A binder for this site on a Vibrionales flavodoxin faces a mixed chemical problem: it must cover exposed hydrophobic side chains while accommodating the charged groups and loop backbone that lie among them. All structures and binding outcomes described here are computed predictions, not measurements.

Target sequence: MGILTVGTKRMNNEIPEIVQKKNQWLFSQLDIAYPAKESLLGRELYQSKLPSKTYQLLTQDQTPSQIDELHKVDFHKLTVLFSLNQASAYQDETERAYMLEFLSQIMLSDEHVLYIGTQNGDVAASAIVTEAEDSLLISDVVVGSGQSINAFAKQILDFWAQDHASRDKVWVEN

Starting minibinder sequence: GIAKLYAKQMIYMVIRRAQAKGISLQEAFDEVWDEKEDQLREELGADAPEAIKFIYKRIEEVVREHS

The predicted pose of the binder on its target:
Amino acid sequence: MGILTVGTKRMNNEIPEIVQKKNQWLFSQLDIAYPAKESLLGRELYQSKLPSKTYQLLTQDQTPSQIDELHKVDFHKLTVLFSLNQASAYQDETERAYMLEFLSQIMLSDEHVLYIGTQNGDVAASAIVTEAEDSLLISDVVVGSGQSINAFAKQILDFWAQDHASRDKVWVEN
Amino acid sequence: GIAKLYAKQMIYMVIRRAQAKGISLQEAFDEVWDEKEDQLREELGADAPEAIKFIYKRIEEVVREHS
């Protein structure tokens, strides 16, 4: 029996298709005339971490969140603060620099929306929301110590849903 | 610090804009600056006056070097 058989196995051993959509989009950000070498190394680093990622459907979470304000990174905004928060998940100084270079290349998109969470005006969390016909993915979740990923993801979903139709499945990357 | 990161990001925006629209780097710089200056000031906060000067100059140098 394969893990892809509907109704007979949980999806814990399979990567949801929407994840491939997000990764394909993200990696395409370097399909430009002048990709910096450091950005390409950052993409390679990002790819090396993918096997460790897991995906679960968003569940109810009553854990209080420390994030007091969400900010959509729309076309008027810049991505430096998002990229700094994302890079902060890497402990090695060189890895942080490469990741920062890679993520600073992101061009904003309607189907892949960047979010920043703040606590008392300070950037404390970030994530990407990817939209597909039947599902939503809350991925690349960076939170500080003591902040629940599910609680932050729920905040993002509630904020996102104010202006978007609901989706049957909401995946969260861990 | 952070001003260098903003300069780098805006340089990438300028290059992408020039390529996408088939315009000069200087024309793209003018467009991107008009679009982003207010937001840049907001994100830089108290450091904005000096940081803005630095960022503008750094982009101008790159545009001149590659034009």
């Amino acid at each position: 029996m394969g893990i892809l058989t509907v109704g007979t196995k949980r999806m814990n051993n399979e990567i949801p298709e929407i994840v491939q959509k997000k990764n394909q989009w993200l990696f395409s950000q370097l399909d430009i005339a002048y990709p910096a070498k450091e950005s390409l190394l950052g993409r390679e680093l990002y790819q090396s971490k993918l096997p460790s990622k897991t995906y679960q459907l968003l569940t109810q979470d009553q854990t209080p969140s420390q994030i007091d304000e969400l900010h959509k990174v729309d076309f008027h905004k810049l991505t430096v603060l998002f990229s700094l928060n994302q890079a902060s998940a890497y402990q090695d100084e060189t890895e942080r620099a490469y990741m920062l270079e890679f993520l600073s290349q992101i061009m904003l998109s309607d189907e892949h929306v960047l979010y920043i969470g703040t606590q008392n005006g300070d950037v404390a969390a970030s994530a990407i929301v990817t939209e597909a016909e039947d599902s939503l993915l809350i991925s690349d979740v960076v939170v500080g110590s003591g902040q629940s990923i599910n609680a932050f993801a729920k905040q993002i979903l509630d904020f996102w849903a104010q202006d978007h139709a609901s989706r049957d499945k909401v995946w969260v990357e861990n | 610090g952070i001003a260098k990161l903003y300069a780098k990001q805006m340089i990438y925006m300028v290059i992408r804009r020039a390529q996408a629209k088939g315009i000069s780097l200087q024309e793209a710089f003018d467009e991107v600056w008009d679009e982003k200056e207010d937001q840049l000031r907001e994100e830089l906060g108290a450091d904005a006056p000096e940081a803005i000067k630095f960022i503008y100059k750094r982009i101008e140098e790159v545009v001149r070097e590659h034009s």

Each round ranks a variant of this helical binder against the reference, the best design so far. Changes are always in the binder, and the residues they contact belong to the target.

## Round 1: R16Y/K36Y

In binder helix 1, Arg16 hydrogen-bonds to target Gln105 and rests against Met107. Lys36, in helix 2, hydrogen-bonds to the Phe75 backbone. Replacing both with tyrosine is predicted to destabilize the complex greatly. No reliable binding geometry emerges, perhaps because rigid rings cannot reproduce the bonds of these long, flexible donors.

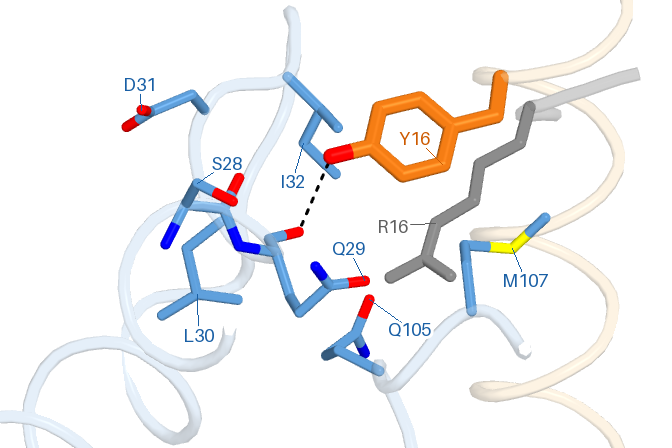
R16Y near target Gln105 and Met107, with the old side chain gray, the new one orange and target residues blue. Dashes in these pictures mark polar contacts in a single prediction; the description keeps to bonds found in a majority of the models.

## Round 2: Q9E/L40V

Binder Gln9 hydrogen-bonds to target Thr79 and the Ser104 backbone, and both it and Leu40 touch Leu78. Strong destabilization is predicted, leaving the binder's placement uncertain. Glutamate lacks glutamine's donor group and valine is shorter than leucine, so either could be responsible.

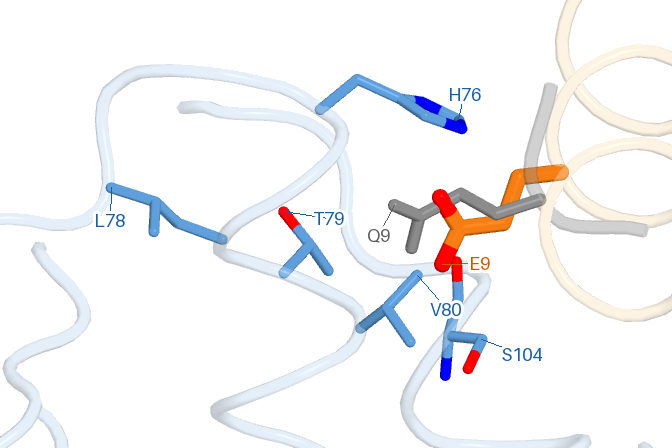
Q9E beside target Leu78, Thr79 and Ser104.

## Round 3: Q9R/K36H

Binder Gln9 bridges target Thr79 and Ser104, while Lys36 reaches the Phe75 backbone. The changes are predicted to stabilize the complex, and both enter the reference.

The binder shifts position. Arg9 hydrogen-bonds to His76 and the backbones of Ser104 and Ile106, His36 lies against Phe75, and binder Tyr12 gains contact with Leu30. Arginine's reach and multiple donors plausibly suit these backbone carbonyls, although His36 may share the credit.

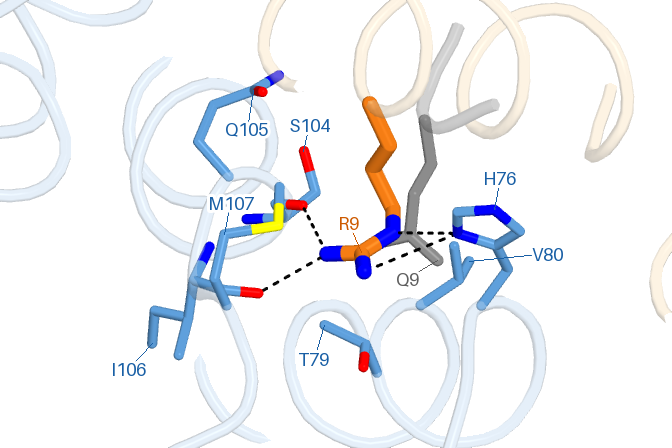
Q9R among target His76, Thr79, Ser104 and Ile106.

## Round 4: Y6Q/R9Y/Q39F/H66M

Binder Tyr6 touches target His76, Lys77 and Val80, next to the Arg9 network. Gln39 meets Phe75, and His66, in helix 3, meets Tyr34. Together the changes are predicted to destabilize the complex severely, with no dependable arrangement to inspect. Losing arginine's bonds and the packing at position 6 is a possible cause.

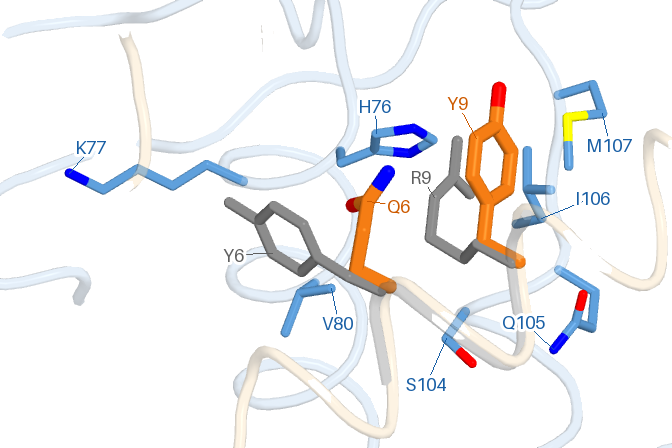
R9Y and Y6Q overlaid on the reference pose, near target His76, Lys77 and Ser104.

## Round 5: Y12W/E43R

Binder Tyr12 nestles against target Leu30, Ile32 and Gln105, hydrogen-bonding to Ser39 and the Ala36 backbone. Glu43 bonds to the backbones of His76 and Lys77, close to the similarly charged Asp74. The prediction is a large destabilization, without a credible docking geometry. Arginine might relieve that repulsion but cannot replace glutamate as an acceptor, and tryptophan lacks tyrosine's hydroxyl.

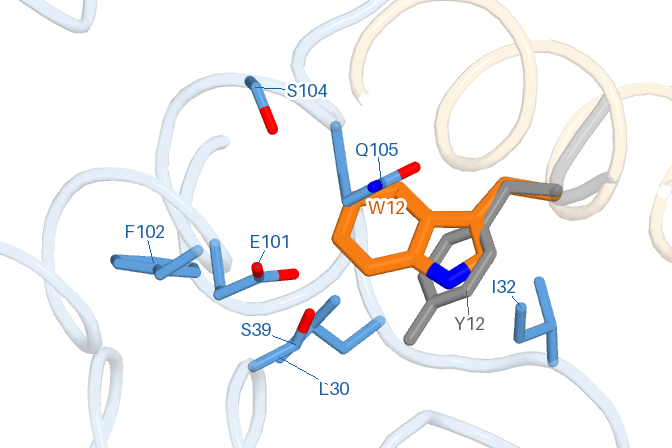
Y12W overlaid on the reference pose, near target Leu30, Ile32 and Ser39.

## Round 6: L5R/Y12Q

Binder Leu5 covers target Val80 and Leu100, while Tyr12 covers Leu30 and Ile32. This pair of changes is predicted to destabilize the complex sharply. The new contacts cannot be assigned, but polar side chains probably match both hydrophobic patches poorly.

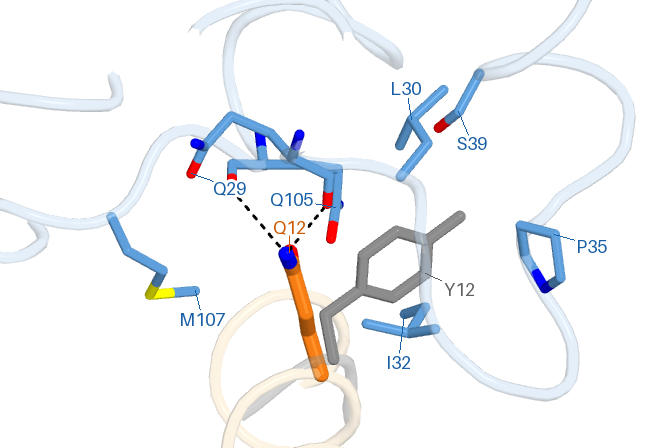
Y12Q beside target Leu30, Ile32 and Gln105.

## Round 7: Y6Q/I15L/R16T/E43W

Binder Tyr6 and Glu43 both hydrogen-bond to the target Lys77 backbone. Ile15 lies along Ile32, Ala33 and Tyr34, and Arg16 bonds to the Gln29 backbone. The modelled complex is heavily destabilized and has no trustworthy orientation. Several hydrogen bonds may be lost at once, so no single change can be blamed.

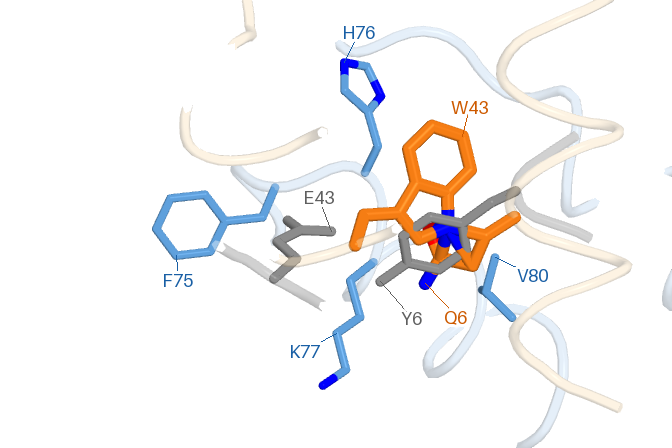
Y6Q and E43W around target Phe75, His76, Lys77 and Val80.

## Round 8: H36F/H66N

Binder His36 and His66 lean on the target rings of Phe75 and Tyr34, respectively. Replacing them is predicted to destabilize the complex greatly, and the binder cannot be placed reliably. The old contacts do not readily explain so large an effect.

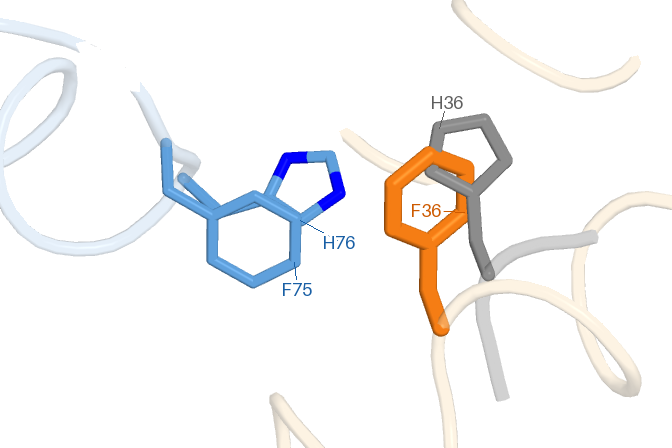
H36F next to target Phe75 and His76.

## Round 9: R9Q/Q39E

Binder Arg9 links target His76, Ser104 and Ile106, and Gln39 touches Phe75. A far less stable complex is predicted, with its geometry unresolved. Glutamine probably cannot span arginine's network, and Glu39 may put an unfavorable charge beside the ring.

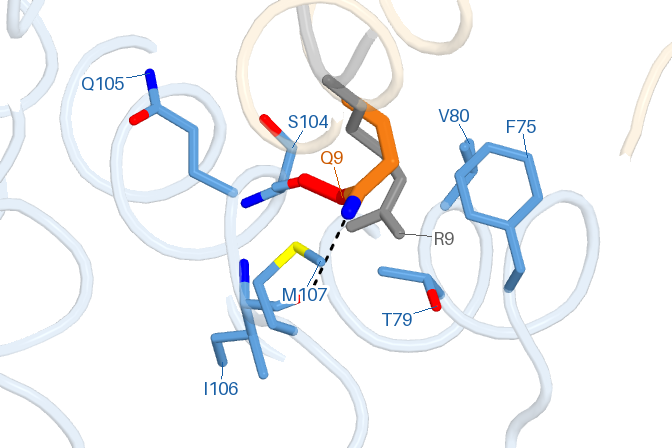
R9Q near target Thr79, Ser104 and Ile106.

## Round 10: L5F/Y12G

Binder Leu5 contacts target Val80 and Leu100, while Tyr12 packs near Leu30 and bonds to Ala36 and Ser39. These changes are predicted to stabilize the complex, and the variant becomes the reference.

Phe5 spreads across Thr79, Val80, Ser83 and Ser104, whereas Gly12 only grazes Gln105 and Met107. Binder Lys8 gains a backbone hydrogen bond with Gln105, and His36 trades its Phe75 contact for a bond to His76. These gains may offset the lost tyrosine, though glycine itself is not shown to help.

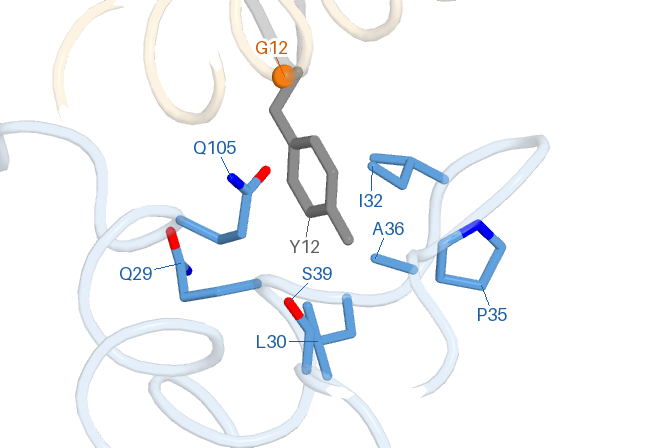
Y12G beside target Leu30, Ile32, Ala36 and Ser39.

## Round 11: F5L/K8I/R9P/G12Y

Binder Phe5 covers the patch around target Val80, Lys8 forms a salt bridge with Glu101, Arg9 keeps its hydrogen bonds, and Gly12 makes little contact. The combination is predicted to be strongly destabilizing.

Leu5 reaches Val80, Leu84 and Leu100, Ile8 touches Glu101 and Ser104, and Tyr12 returns to Leu30 and Ile32. Pro9 meets Phe75 and Ser104 without hydrogen bonding. Proline is the likeliest cause, since it removes arginine's donors and can distort a helix.

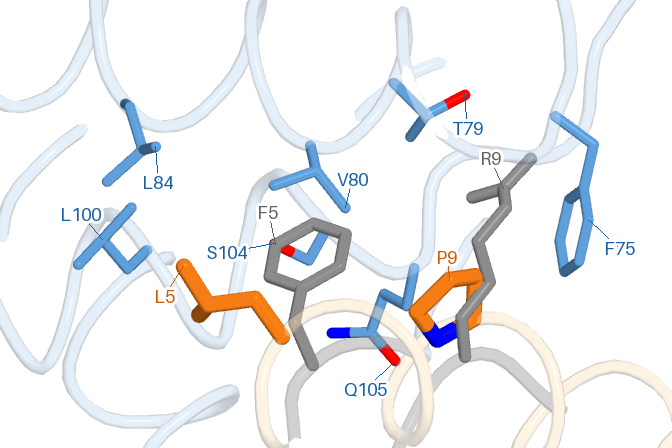
F5L and R9P with target Phe75, Val80, Leu100 and Ser104.

## Round 12: F5Q/I15L

Binder Phe5 sits over target Thr79, Val80, Ser83 and Ser104, and Ile15 touches Ile32 and Ala33. Predicted stability falls steeply, and no clear binding mode remains. Glutamine probably covers Val80 poorly, while leucine's different branching may fit the loop less well.

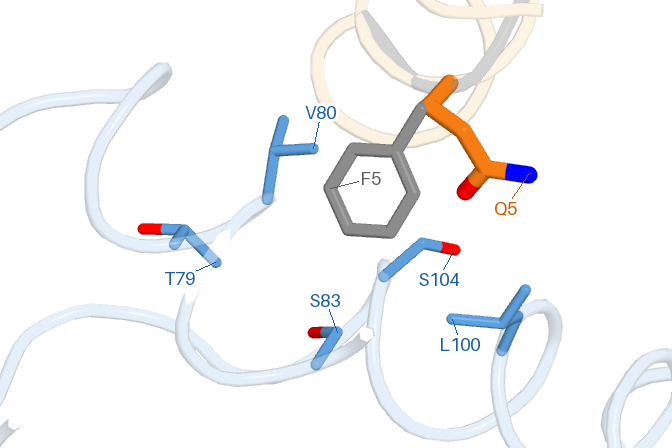
F5Q overlaid on the reference pose, near target Thr79, Val80 and Ser83.

## Round 13: G12F/M13W

Binder Gly12 skims target Gln105 and Met107, while Met13 contacts His76 and Met107. Installing two aromatic rings is predicted to destabilize the complex greatly.

Phe12 meets Leu30, Ile32 and Gln105, and Trp13 meets Phe75, His76 and Met107. Meanwhile, binder Phe5 leaves Thr79, Ser83 and Ser104 for Leu100. The added bulk may alter how the helix sits, though contacts alone do not explain the size of the loss.

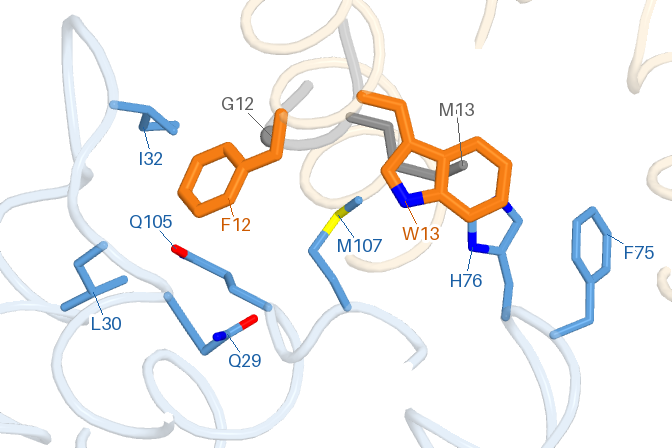
G12F and M13W among target Leu30, Ile32, His76 and Met107.

## Round 14: R9G/Q19R

Binder Arg9 bonds to target His76, Ser104 and Ile106, while Gln19 touches Ile32 and bonds to the Ala33 backbone. The computed result is severe destabilization, with no convincing placement. Removing the side chain at position 9 is a likely cause, although Arg19 may also disturb the loop contact.

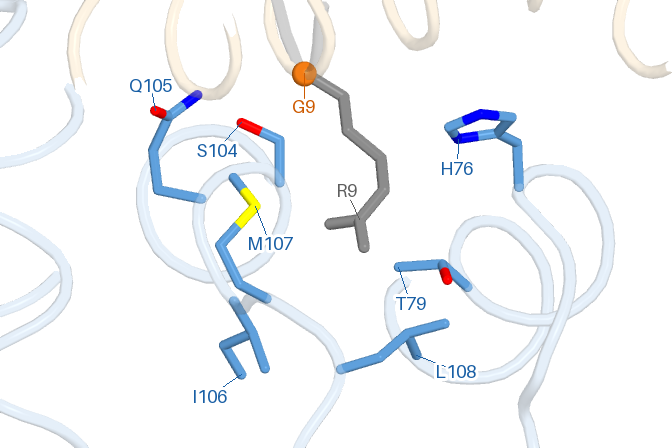
R9G overlaid on the reference pose, near target His76, Ser104 and Ile106.

## Round 15: F5L/K8I/M10L/G12Y

Binder Phe5 lies over target Val80 and Lys8 pairs with Glu101. Met10 only brushes His76, as Gly12 does Gln105. This set is predicted to stabilize the complex and is carried forward.

Leu5 contacts Val80, Leu84, Leu100 and Ser104, while Leu10 remains peripheral. Ile8 rests against Glu101, whose salt bridge passes to binder Lys4. Tyr12 fits against Leu30, Ile32, Pro35 and Gln105 and regains its bonds to Ala36 and Ser39. Restored packing with a preserved charge pair may explain the gain. The round 11 variant differs only in having Pro9 and Met10, which points to the importance of Arg9.

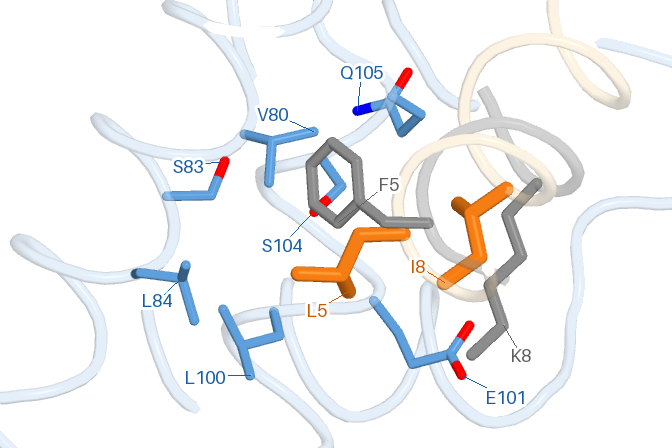
F5L and K8I beside target Val80, Leu84, Leu100 and Glu101.

## What the target favors

The round 15 design ranks best overall and is predicted to form a far more stable complex than the starting design. Its net changes are K8I/Q9R/M10L/K36H.

Final sequence: GIAKLYAIRLIYMVIRRAQAKGISLQEAFDEVWDEHEDQLREELGADAPEAIKFIYKRIEEVVREHS

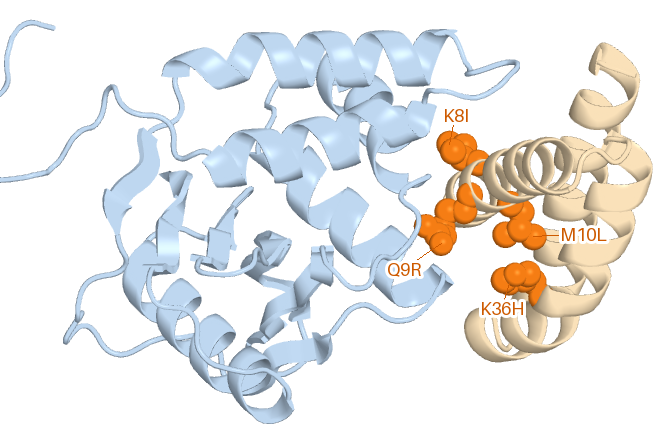
The final complex, with the target pale blue, the binder pale orange and side chains that differ from the start as orange spheres.

The predictions favor an interface carried mainly by binder helix 1. Position 9 suits a long hydrogen-bond donor, arginine, that reaches the target backbone at Ser104 and Ile106. Position 5 suits leucine or phenylalanine over Val80. Tyrosine at 12 combines packing with hydrogen bonding, although glycine is accepted alongside Phe5. Binder Ile15, Arg16 and Gln19 engage the target stretch from Gln29 to Ala33, while binder Tyr6, His36 and Glu43 hold Phe75 through Lys77. A nearby lysine complements target Glu101.

The predictions disfavor variants that replace Arg9, put polar residues at 5, pair bulky rings at 12 and 13, or give up the backbone bonds of Arg16 and Glu43. Because every round combines changes, each of these single-position preferences remains an inference.